# Fitting a minibinder to a Leptospira YubB domain

How does a small protein grip a surface that is greasy and charged at once? That was the problem posed by the YubB ferredoxin-like domain-containing protein from Leptospira, where aromatic and aliphatic side chains lay beside acidic ones. Nonpolar surface favors burial, while a carboxylate taken out of water needs a polar partner.

Here was the target: MEYYESIRTSLSLEEIREQIRDTLSVSNIQISECNVTLRSDEFEIELDWTPLNPMRETYENLRTKFRVLRSEREYSILEDWQKILRTFTTHVSIRMMDCYFLYSKVSLEKFCKRVGIEFDCGVFDFDYENDNEWAIAETDDFIFHLSRAYKKNTYHIWNPKECPPGCNYCIDVTVKDSADDREGYGTVWFARWEKIFRDLSCKSIVNYRKSPIH

And here was the starting minibinder, 63 residues long: RRRRRREYLLELFEAMSDDDQRAFLQAVRDNPDIFRSSGGSFYFFLFAILRSFLFNGDDFRFR

In silico complex, binder last:
């Protein structure tokens, strides 16, 4: 799975590279004008730099792409990465949102049933418009929004850089302020979602996480 | 239940800054291709644009 996150940071690109190197075992660093790639035999990190926009306080200037190369240690590596990312931003989000783009043949109703079992949530509220359909459920800790598009590449057109062609699901998970398990930086939830995705034969899975909301 | 879909999109919009709310209204005007790619679904169209502002990146925003 590829993990995308964009943040606002006051750190320089050099400071970011140094902190990643100090915390993770990095074997190779490749630098171009606005792109840095850091590699080991366990992961790949791609950093894209954009100048800060002084007209917008919430404008993100660092986009990150993280890919685990060894699946047997994926969640421990992700936890380390998530901890590092949080040290780069001066803003702590009071609302965290995870987005998943994926392909699945499974119907929205069956998908939501499996999610409901995993998270012990109530009945999903289903709706549709034209060919598109979606479902919403809420727990004490989460708001789940699952959508399925039938027109080819709907989600790819929304997010061409993060969403591969052929995805037909978009899953947004809002983490409420009451959620006490935020200390794990959501890595426990990644494992639960990965189990769901495996059970439902999901493909082309990409996570995008929104952390700063101010 | 159908009110839930309105409430969800409204909650996303109300979480935005005043500047982002104004930019959202302009983005609705400027992105007819997103409406067409969303199957002509007004809910998906608004949802796609609102999501782009919640992620606060140029690459995640429709302009």
């Amino acid at each position: 799975m590829e993990y995308y996150e964009s943040i606002r940071t006051s750190l320089s690109l050099e400071e970011i590279r140094e902190q990643i190197r100090d915390t993770l075992s990095v074997s190779n660093i490749q630098i171009s004008e606005c792109n840095v790639t850091l590699r080991s035999d366990e992961f790949e990190i791609e950093l894209d730099w954009t100048p800060l926009n002084p007209m917008r306080e919430t404008y993100e200037n660092l986009r990150t792409k993280f890919r685990v190369l060894r699946s047997e240690r994926e969640y421990s590596i992700l936890e380390d990465w998530q901890k590092i990312l949080r040290t780069f931003t001066t803003h702590v989000s009071i609302r965290m949102m995870d987005c998943y783009f994926l392909y699945s043949k499974v119907s929205l109703e069956k998908f939501c049933k499996r999610v409901g079992i995993e998270f012990d949530c109530g009945v999903f509220d289903f709706d549709y418009e034209n060919d598109n359909e979606w479902a919403i459920a809420e727990t004490d800790d989460f708001i789940f929004h699952l959508s399925r598009a039938y027109k080819k590449n709907t989600y790819h057109i929304w997010n061409p850089k993060e969403c591969p062609p052929g995805c037909n699901y978009c899953i947004d998970v809002t983490v409420k302020d009451s959620a006490d398990d935020r200390e794990g930086y959501g890595t426990v939830w990644f494992a639960r979602w990965e189990k769901i995705f495996r059970d439902l034969s999901c493909k082309s899975i990409v996570n995008y996480r929104k952390s700063p909301i101010h | 239940r159908r009110r839930r879909r309105r409430e969800y999109l409204l909650e996303l919009f109300e979480a935005m800054s005043d500047d982002d709310q104004r930019a959202f209204l302009q983005a609705v005007r400027d992105n007819p291709d997103i409406f067409r790619s969303s199957g002509g679904s007004f809910y998906f169209f608004l949802f796609a644009i609102l999501r782009s502002f919640l992620f606060n990146g140029d690459d995640f925003r429709f302009r």

Every structure and binding outcome here came from computation, not measurement. In each round, a script chose mutations in the binder, and the variant was compared with the running best, initially the starting design.

## 1. R5K, R36K and R51M

With R5K, R36K and R51M, the binder was predicted to bind far more weakly. Arg5 and Arg51 had formed salt bridges with target Asp127 and Asp172, respectively, while Arg36 had bonded to target Lys151 through its backbone. The variant could not be placed reliably. Both lysines preserved charge, so neutralizing position 51 was a plausible cause, though it was not tested alone.

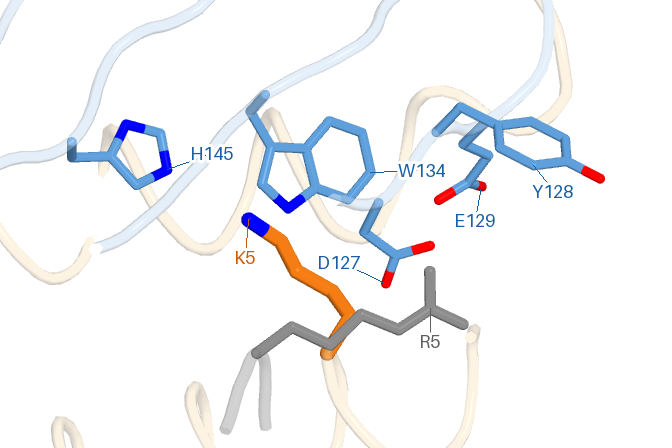
R5K near target Asp127 and Trp134, with the old side chain gray, the new one orange and target residues blue. The close-ups each come from a single predicted structure, whose polar contacts are dashed; only those that persist from model to model count as bonds in the text.

## 2. F47G, N56D and D58Y

The modelled interaction got much weaker with F47G, N56D and D58Y. Phe47, in helix 4, had rested against target His145 and Trp158, whereas Asn56 had only grazed the surface and Asp58 had lacked a lasting partner. No dependable complex emerged. Glycine may have both left a cavity and loosened the helix.

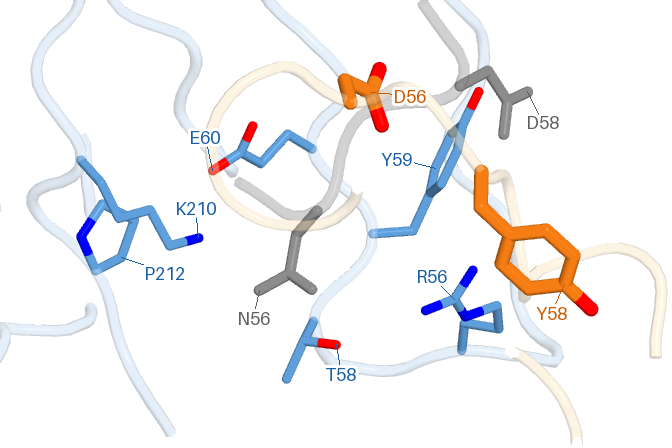
N56D and D58Y, overlaid on the earlier pose, near target Arg56, Glu60 and Lys210.

## 3. R36Y and N56H

R36Y and N56H were expected to enhance affinity, and this variant became the running best. In helix 3, Tyr36 kept the hydrogen bond to target Lys151, a backbone contact that needed no particular side chain. His56, like the asparagine before it, only brushed the target, now at Ser6, Glu60 and Tyr208. These contacts did not explain the gain.

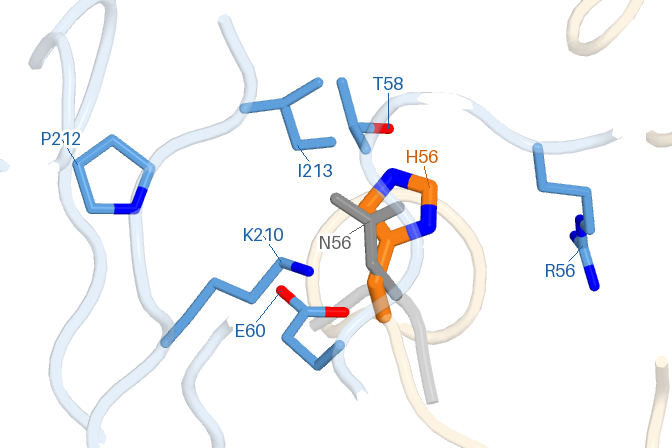
N56H near target Arg56, Glu60 and Lys210.

## 4. L10E, D20E and F44L

L10E, D20E and F44L left the design far less likely to bind, by the model. Leu10 and Asp20 had made no persistent target contact, but Phe44, in helix 4, had nestled among target Asn132, Trp134, Ser147, Ala149, Tyr155 and Trp158. The variant's placement was uncertain. Perhaps leucine could not fill a pocket suited to a flat ring.

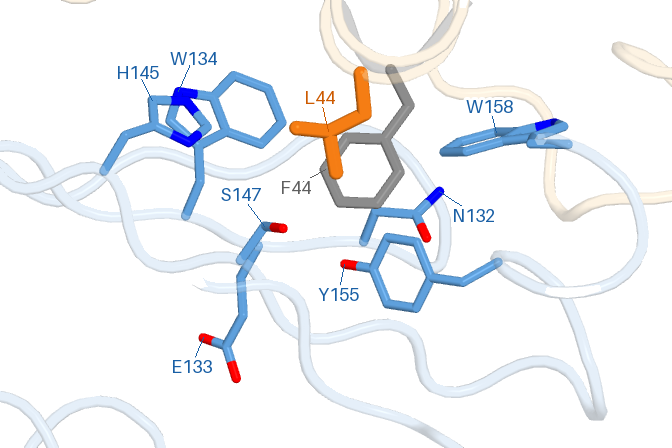
F44L among target Trp134, Tyr155 and Trp158.

## 5. E14D, F44L and F55L

Next came E14D, F44L and F55L, which were expected to reduce affinity sharply. Glu14 had had no regular partner, while Phe55 had lain against target Met97, Cys99, Tyr208 and Lys210. Again no binding arrangement was convincing. The recurrence of F44L cast suspicion on the aromatic pocket, without isolating it.

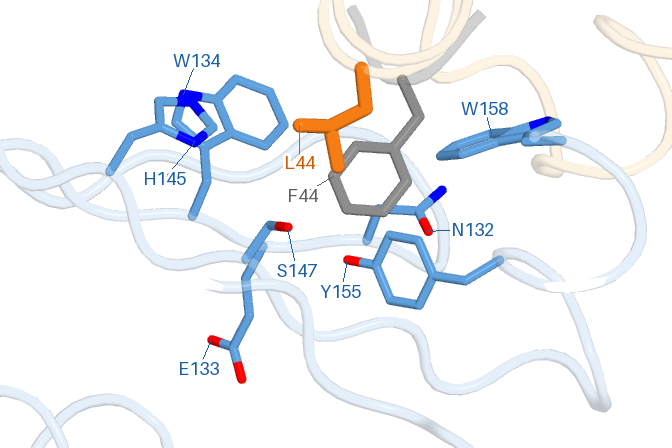
F44L beside target Asn132, Trp134 and Trp158.

## 6. R3Q, Y43F and L54F

The variant carrying R3Q, Y43F and L54F was predicted to bind much more weakly. The binder shifted, though position 3 stayed unengaged and position 54 still met target Met97. Phe43 retained the backbone bond to target Glu129 and the contact with Trp134, but lost tyrosine's hydrogen bond to target His145. The missing hydroxyl seemed the likeliest explanation.

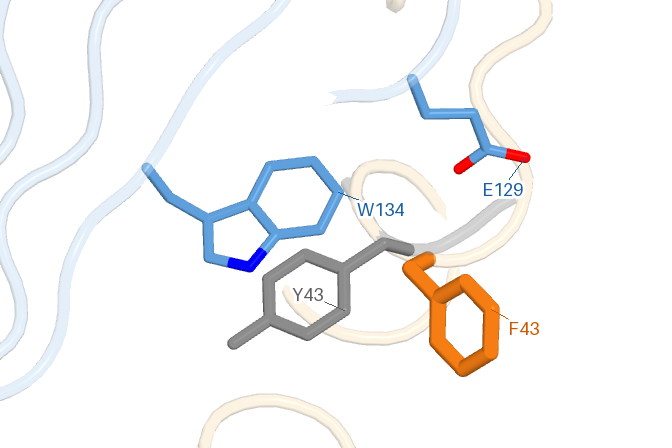
Y43F near target Glu129 and Trp134, with the old binder overlaid on the new pose.

## 7. Y8M, F44Y and A48L

After Y8M, F44Y and A48L, the modelled interaction became far weaker. Tyr8, in helix 1, had covered target Ile136, Ile143 and His145, and both Phe44 and Ala48 had touched target Trp158. The new contacts could not be trusted. Extra bulk at 44 and 48 may have crowded that tryptophan, and losing the ring at 8 may also have mattered.

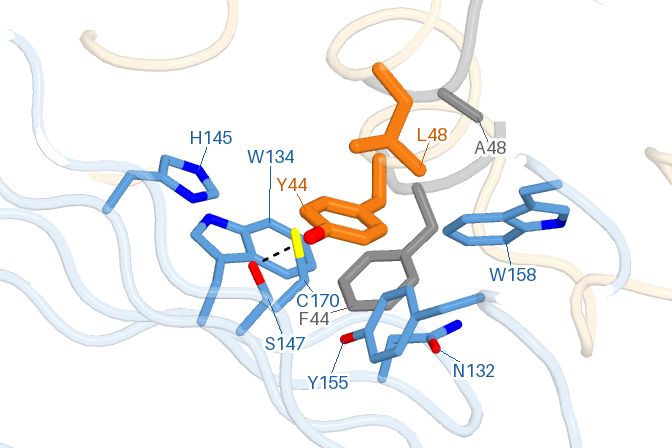
F44Y and A48L near target Trp134, Tyr155 and Trp158.

## 8. F42S, F44R and F60W

By the model, F42S, F44R and F60W made binding much less likely. Phe42 had used its backbone to bond with target Glu129, and Phe60, in the tail, had leaned on target Trp158 and Asn159. No clear docking was found. Arginine at 44 would have brought a charge into a largely aromatic pocket, probably at a steep cost in lost hydration.

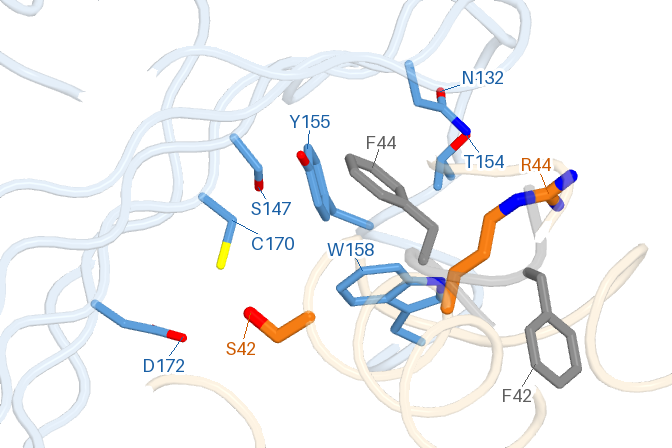
F44R and F42S, overlaid on the earlier pose, near target Asn132, Tyr155 and Trp158.

## 9. Y8R, F42I and Y43R

Together, Y8R, F42I and Y43R were expected to reduce affinity greatly. Both tyrosines had met target His145, with Tyr8 also against target Ile136 and Ile143, and Tyr43 against target Trp134. The variant had no reliable position. Flexible, charged arginines were presumably poor substitutes for rings lying across these strands.

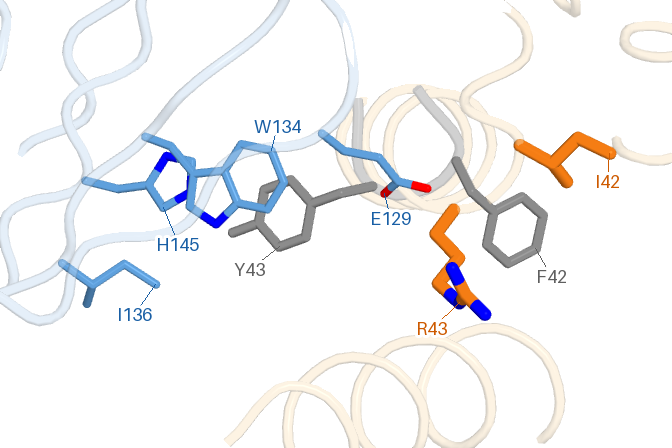
Y43R and F42I near target Glu129, Trp134 and His145.

## 10. F44V, D58P and R61F

With F44V, D58P and R61F, predicted binding was far weaker. In the tail, Asp58 had been unengaged and Arg61 had merely skimmed target Ile157 and Pro160. The model could not settle on a complex. Short, branched valine probably could not reach the pocket walls as Phe44 had, although the tail mutations may have contributed.

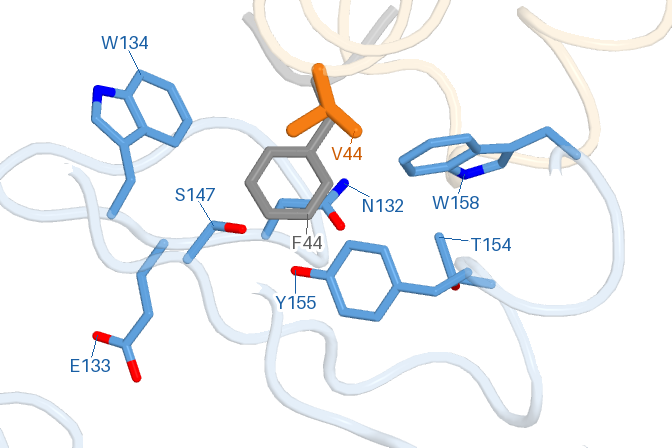
F44V among target Trp134, Tyr155 and Trp158.

## 11. G39Y and F53L

G39Y and F53L made the modelled interaction much weaker. Gly39, in the loop before helix 4, had made a backbone hydrogen bond to target Asn130, while Phe53 had had no stable target contact. The variant's orientation was unresolved. Glycine permits backbone angles that other residues resist, so tyrosine may have distorted this turn.

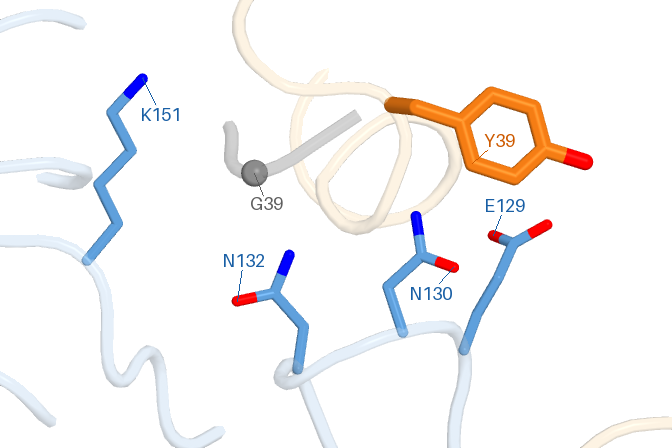
G39Y, overlaid on the earlier pose, near target Glu129, Asn130 and Asn132.

## 12. R2S, F44R and A48I

A binder with R2S, F44R and A48I was far less likely to bind, by the model. Arg2 had made only glancing contact with target Asp125, whereas the other two positions had flanked target Trp158. With no credible complex to inspect, charge at 44 and crowding at 48 remained reasonable guesses.

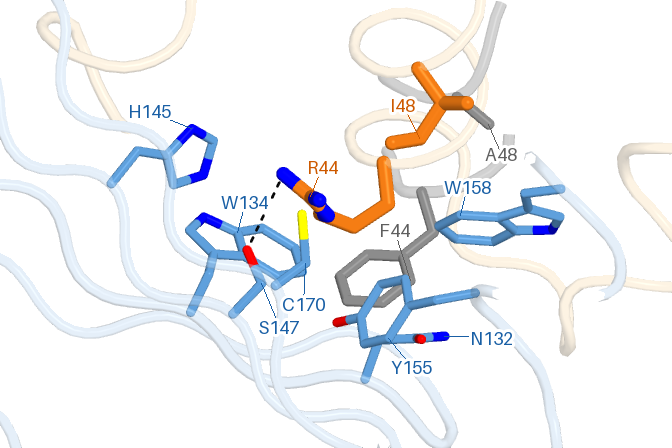
F44R and A48I near target Trp134, His145 and Trp158.

## 13. R2E, L54K and F60Y

R2E, L54K and F60Y were expected to reduce affinity substantially. The binder moved, Glu2 lost arginine's light touch on target Asp125, and Tyr60 gave up phenylalanine's contacts with target Trp158 and Asn159. Lys54 still met target Met97 and added a backbone bond to target Lys210. Repulsion between Glu2 and the acidic strand, or the lost tail contacts, may have outweighed that bond.

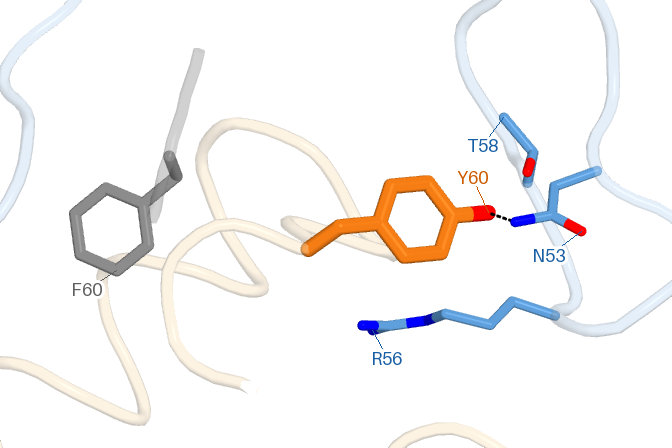
F60Y near target Asn53, Arg56 and Thr58, with the old binder overlaid on the new pose.

## 14. R1S, E11R and F55L

With R1S, E11R and F55L, the design was predicted to bind more tightly and became the running best. Where Arg1 had grazed target Asp125, Ser1 made a backbone hydrogen bond. Unlike the unengaged glutamate, Arg11 formed a salt bridge with target Glu138 and touched Ile143, despite the like charge of target Lys176 nearby. Of phenylalanine's target partners, Leu55 kept only Met97.

The binder also shifted, bringing Arg4 against target Asp125 and His56 to target Asn159 and Tyr208. Better charge matching plausibly helped, though no mutation was isolated. Leucine's acceptance at 55 also strengthened the case against F44L in round 5.

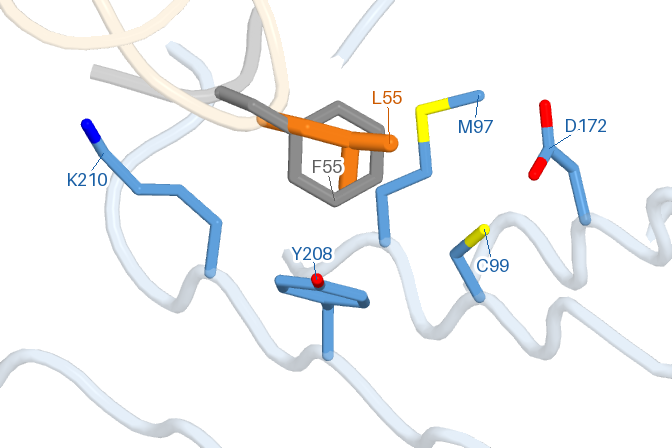
F55L near target Met97, Cys99 and Tyr208.

## 15. S38D and H56N

The modelled interaction got far weaker with S38D and H56N. Ser38 had hydrogen-bonded to target Trp158 and, through its backbone, to target Asn132. His56 had bonded to target Asn159 and rested on target Tyr208. No trustworthy arrangement remained. Because the starting design had docked with Asn56, a carboxylate in place of the small Ser38 was the stronger suspect.

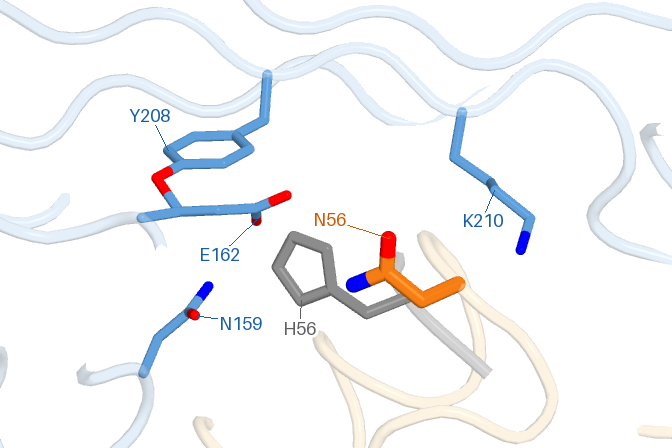
H56N, overlaid on the earlier pose, near target Asn159 and Tyr208.

## 16. A15Y, D20Y and F47T

A15Y, D20Y and F47T gave a design predicted to bind much more weakly. Tyr15 gained contact with target Arg95 and position 20 remained unengaged, but Thr47 lost the ring's contacts with target His145 and Trp158. Despite some new packing elsewhere, helix 3 lost its backbone bonds to target Lys151 and Thr154. Alongside round 2, this suggested that position 47 needed a large nonpolar side chain.

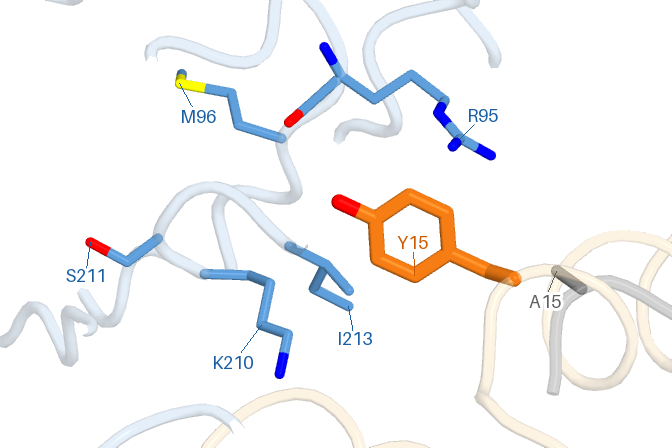
A15Y near target Arg95 and Met96.

## 17. R5S, R6D and L25F

R5S, R6D and L25F were expected to enhance affinity, and all were carried into the running best. Ser5 gave up arginine's salt bridges to target Asp127 and Glu129, instead hydrogen-bonding to target Asp127 and Trp134. Meanwhile, binder Arg2 took over the bridge to Asp127 and the bond to the target's Tyr128 backbone, and Ser1 paired backbone to backbone with target Phe126.

The smaller serine may have let helix 1 settle against this strand. Positions 6 and 25 had no lasting target contacts, but could have acted through the binder's fold.

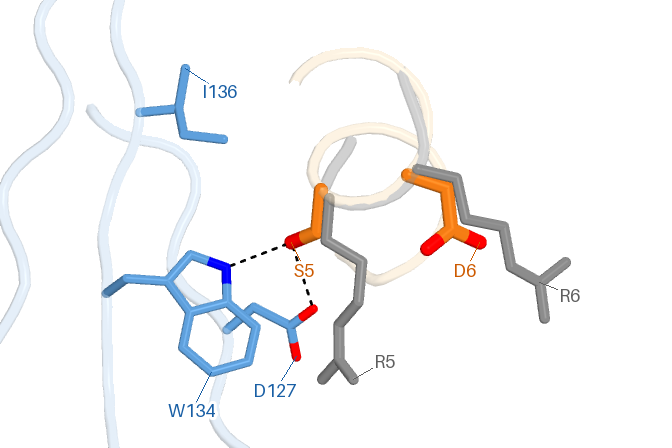
R5S and R6D near target Asp127, Trp134 and Ile136, with the old binder overlaid on the new pose.

## 18. S5N and D18E

With S5N and D18E, the modelled interaction got weaker. Asn5 kept serine's contacts with target Asp127 and Trp134, and position 18 stayed unengaged. However, Ser1 and Arg2 lost their bonds to the target backbone at Phe126 and Tyr128, and Phe44 lost contact with target Thr154. The larger asparagine may have nudged its neighbors away.

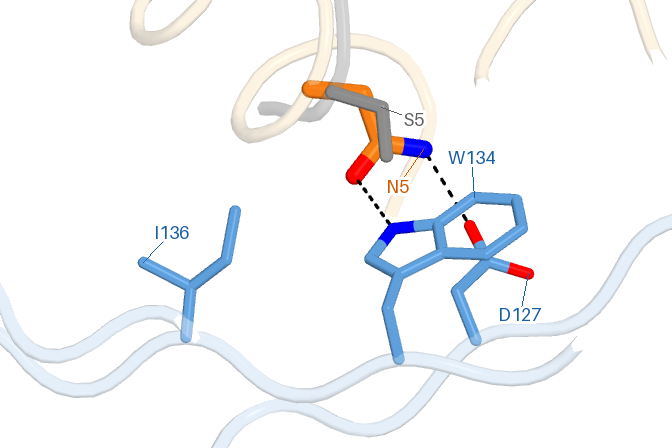
S5N near target Asp127, Trp134 and Ile136.

## What this target wanted

The overall best design came from round 17 and was predicted to bind far more tightly than the start. It carried R1S, R5S, R6D, E11R, L25F, R36Y, F55L and N56H.

Its sequence was: SRRRSDEYLLRLFEAMSDDDQRAFFQAVRDNPDIFYSSGGSFYFFLFAILRSFLLHGDDFRFR

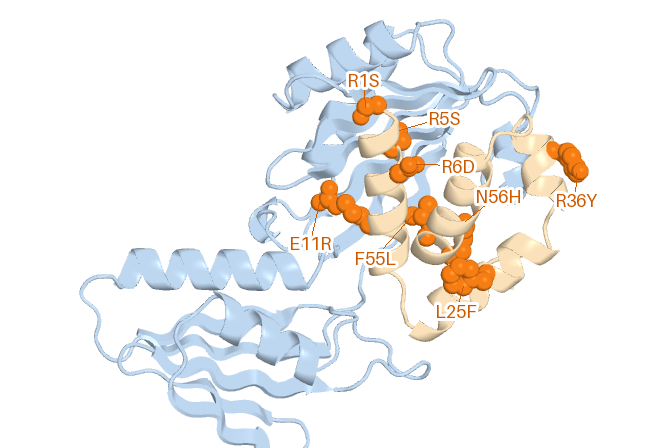
The final complex, with the target pale blue, the binder pale orange and side chains that differ from the start as orange spheres.

So what did the predictions favor? Mutations always came in groups, so the answer was an inference. At the center were the aromatics of helix 4: Phe44 in the pocket lined by target Trp134, Tyr155 and Trp158, Phe47 beside it, and Tyr43 offering its hydroxyl to target His145. Tyr8 covered the adjoining strands, while small residues at 38, 39 and 48 suited the close approaches.

Around that core, the predictions favored arginines at 2, 4, 11 and 51 facing target Asp127, Glu138 and Asp172, with small polar serines at 1 and 5. At the far end, nonpolar Leu55 met target Met97, and His56 bonded to target Asn159.

They disfavored replacing Phe44, even with tyrosine, shrinking Phe47, removing the Tyr43 hydroxyl, enlarging Gly39 or Ala48, putting charge into the aromatic core, or setting an acid opposite the target's acidic edge.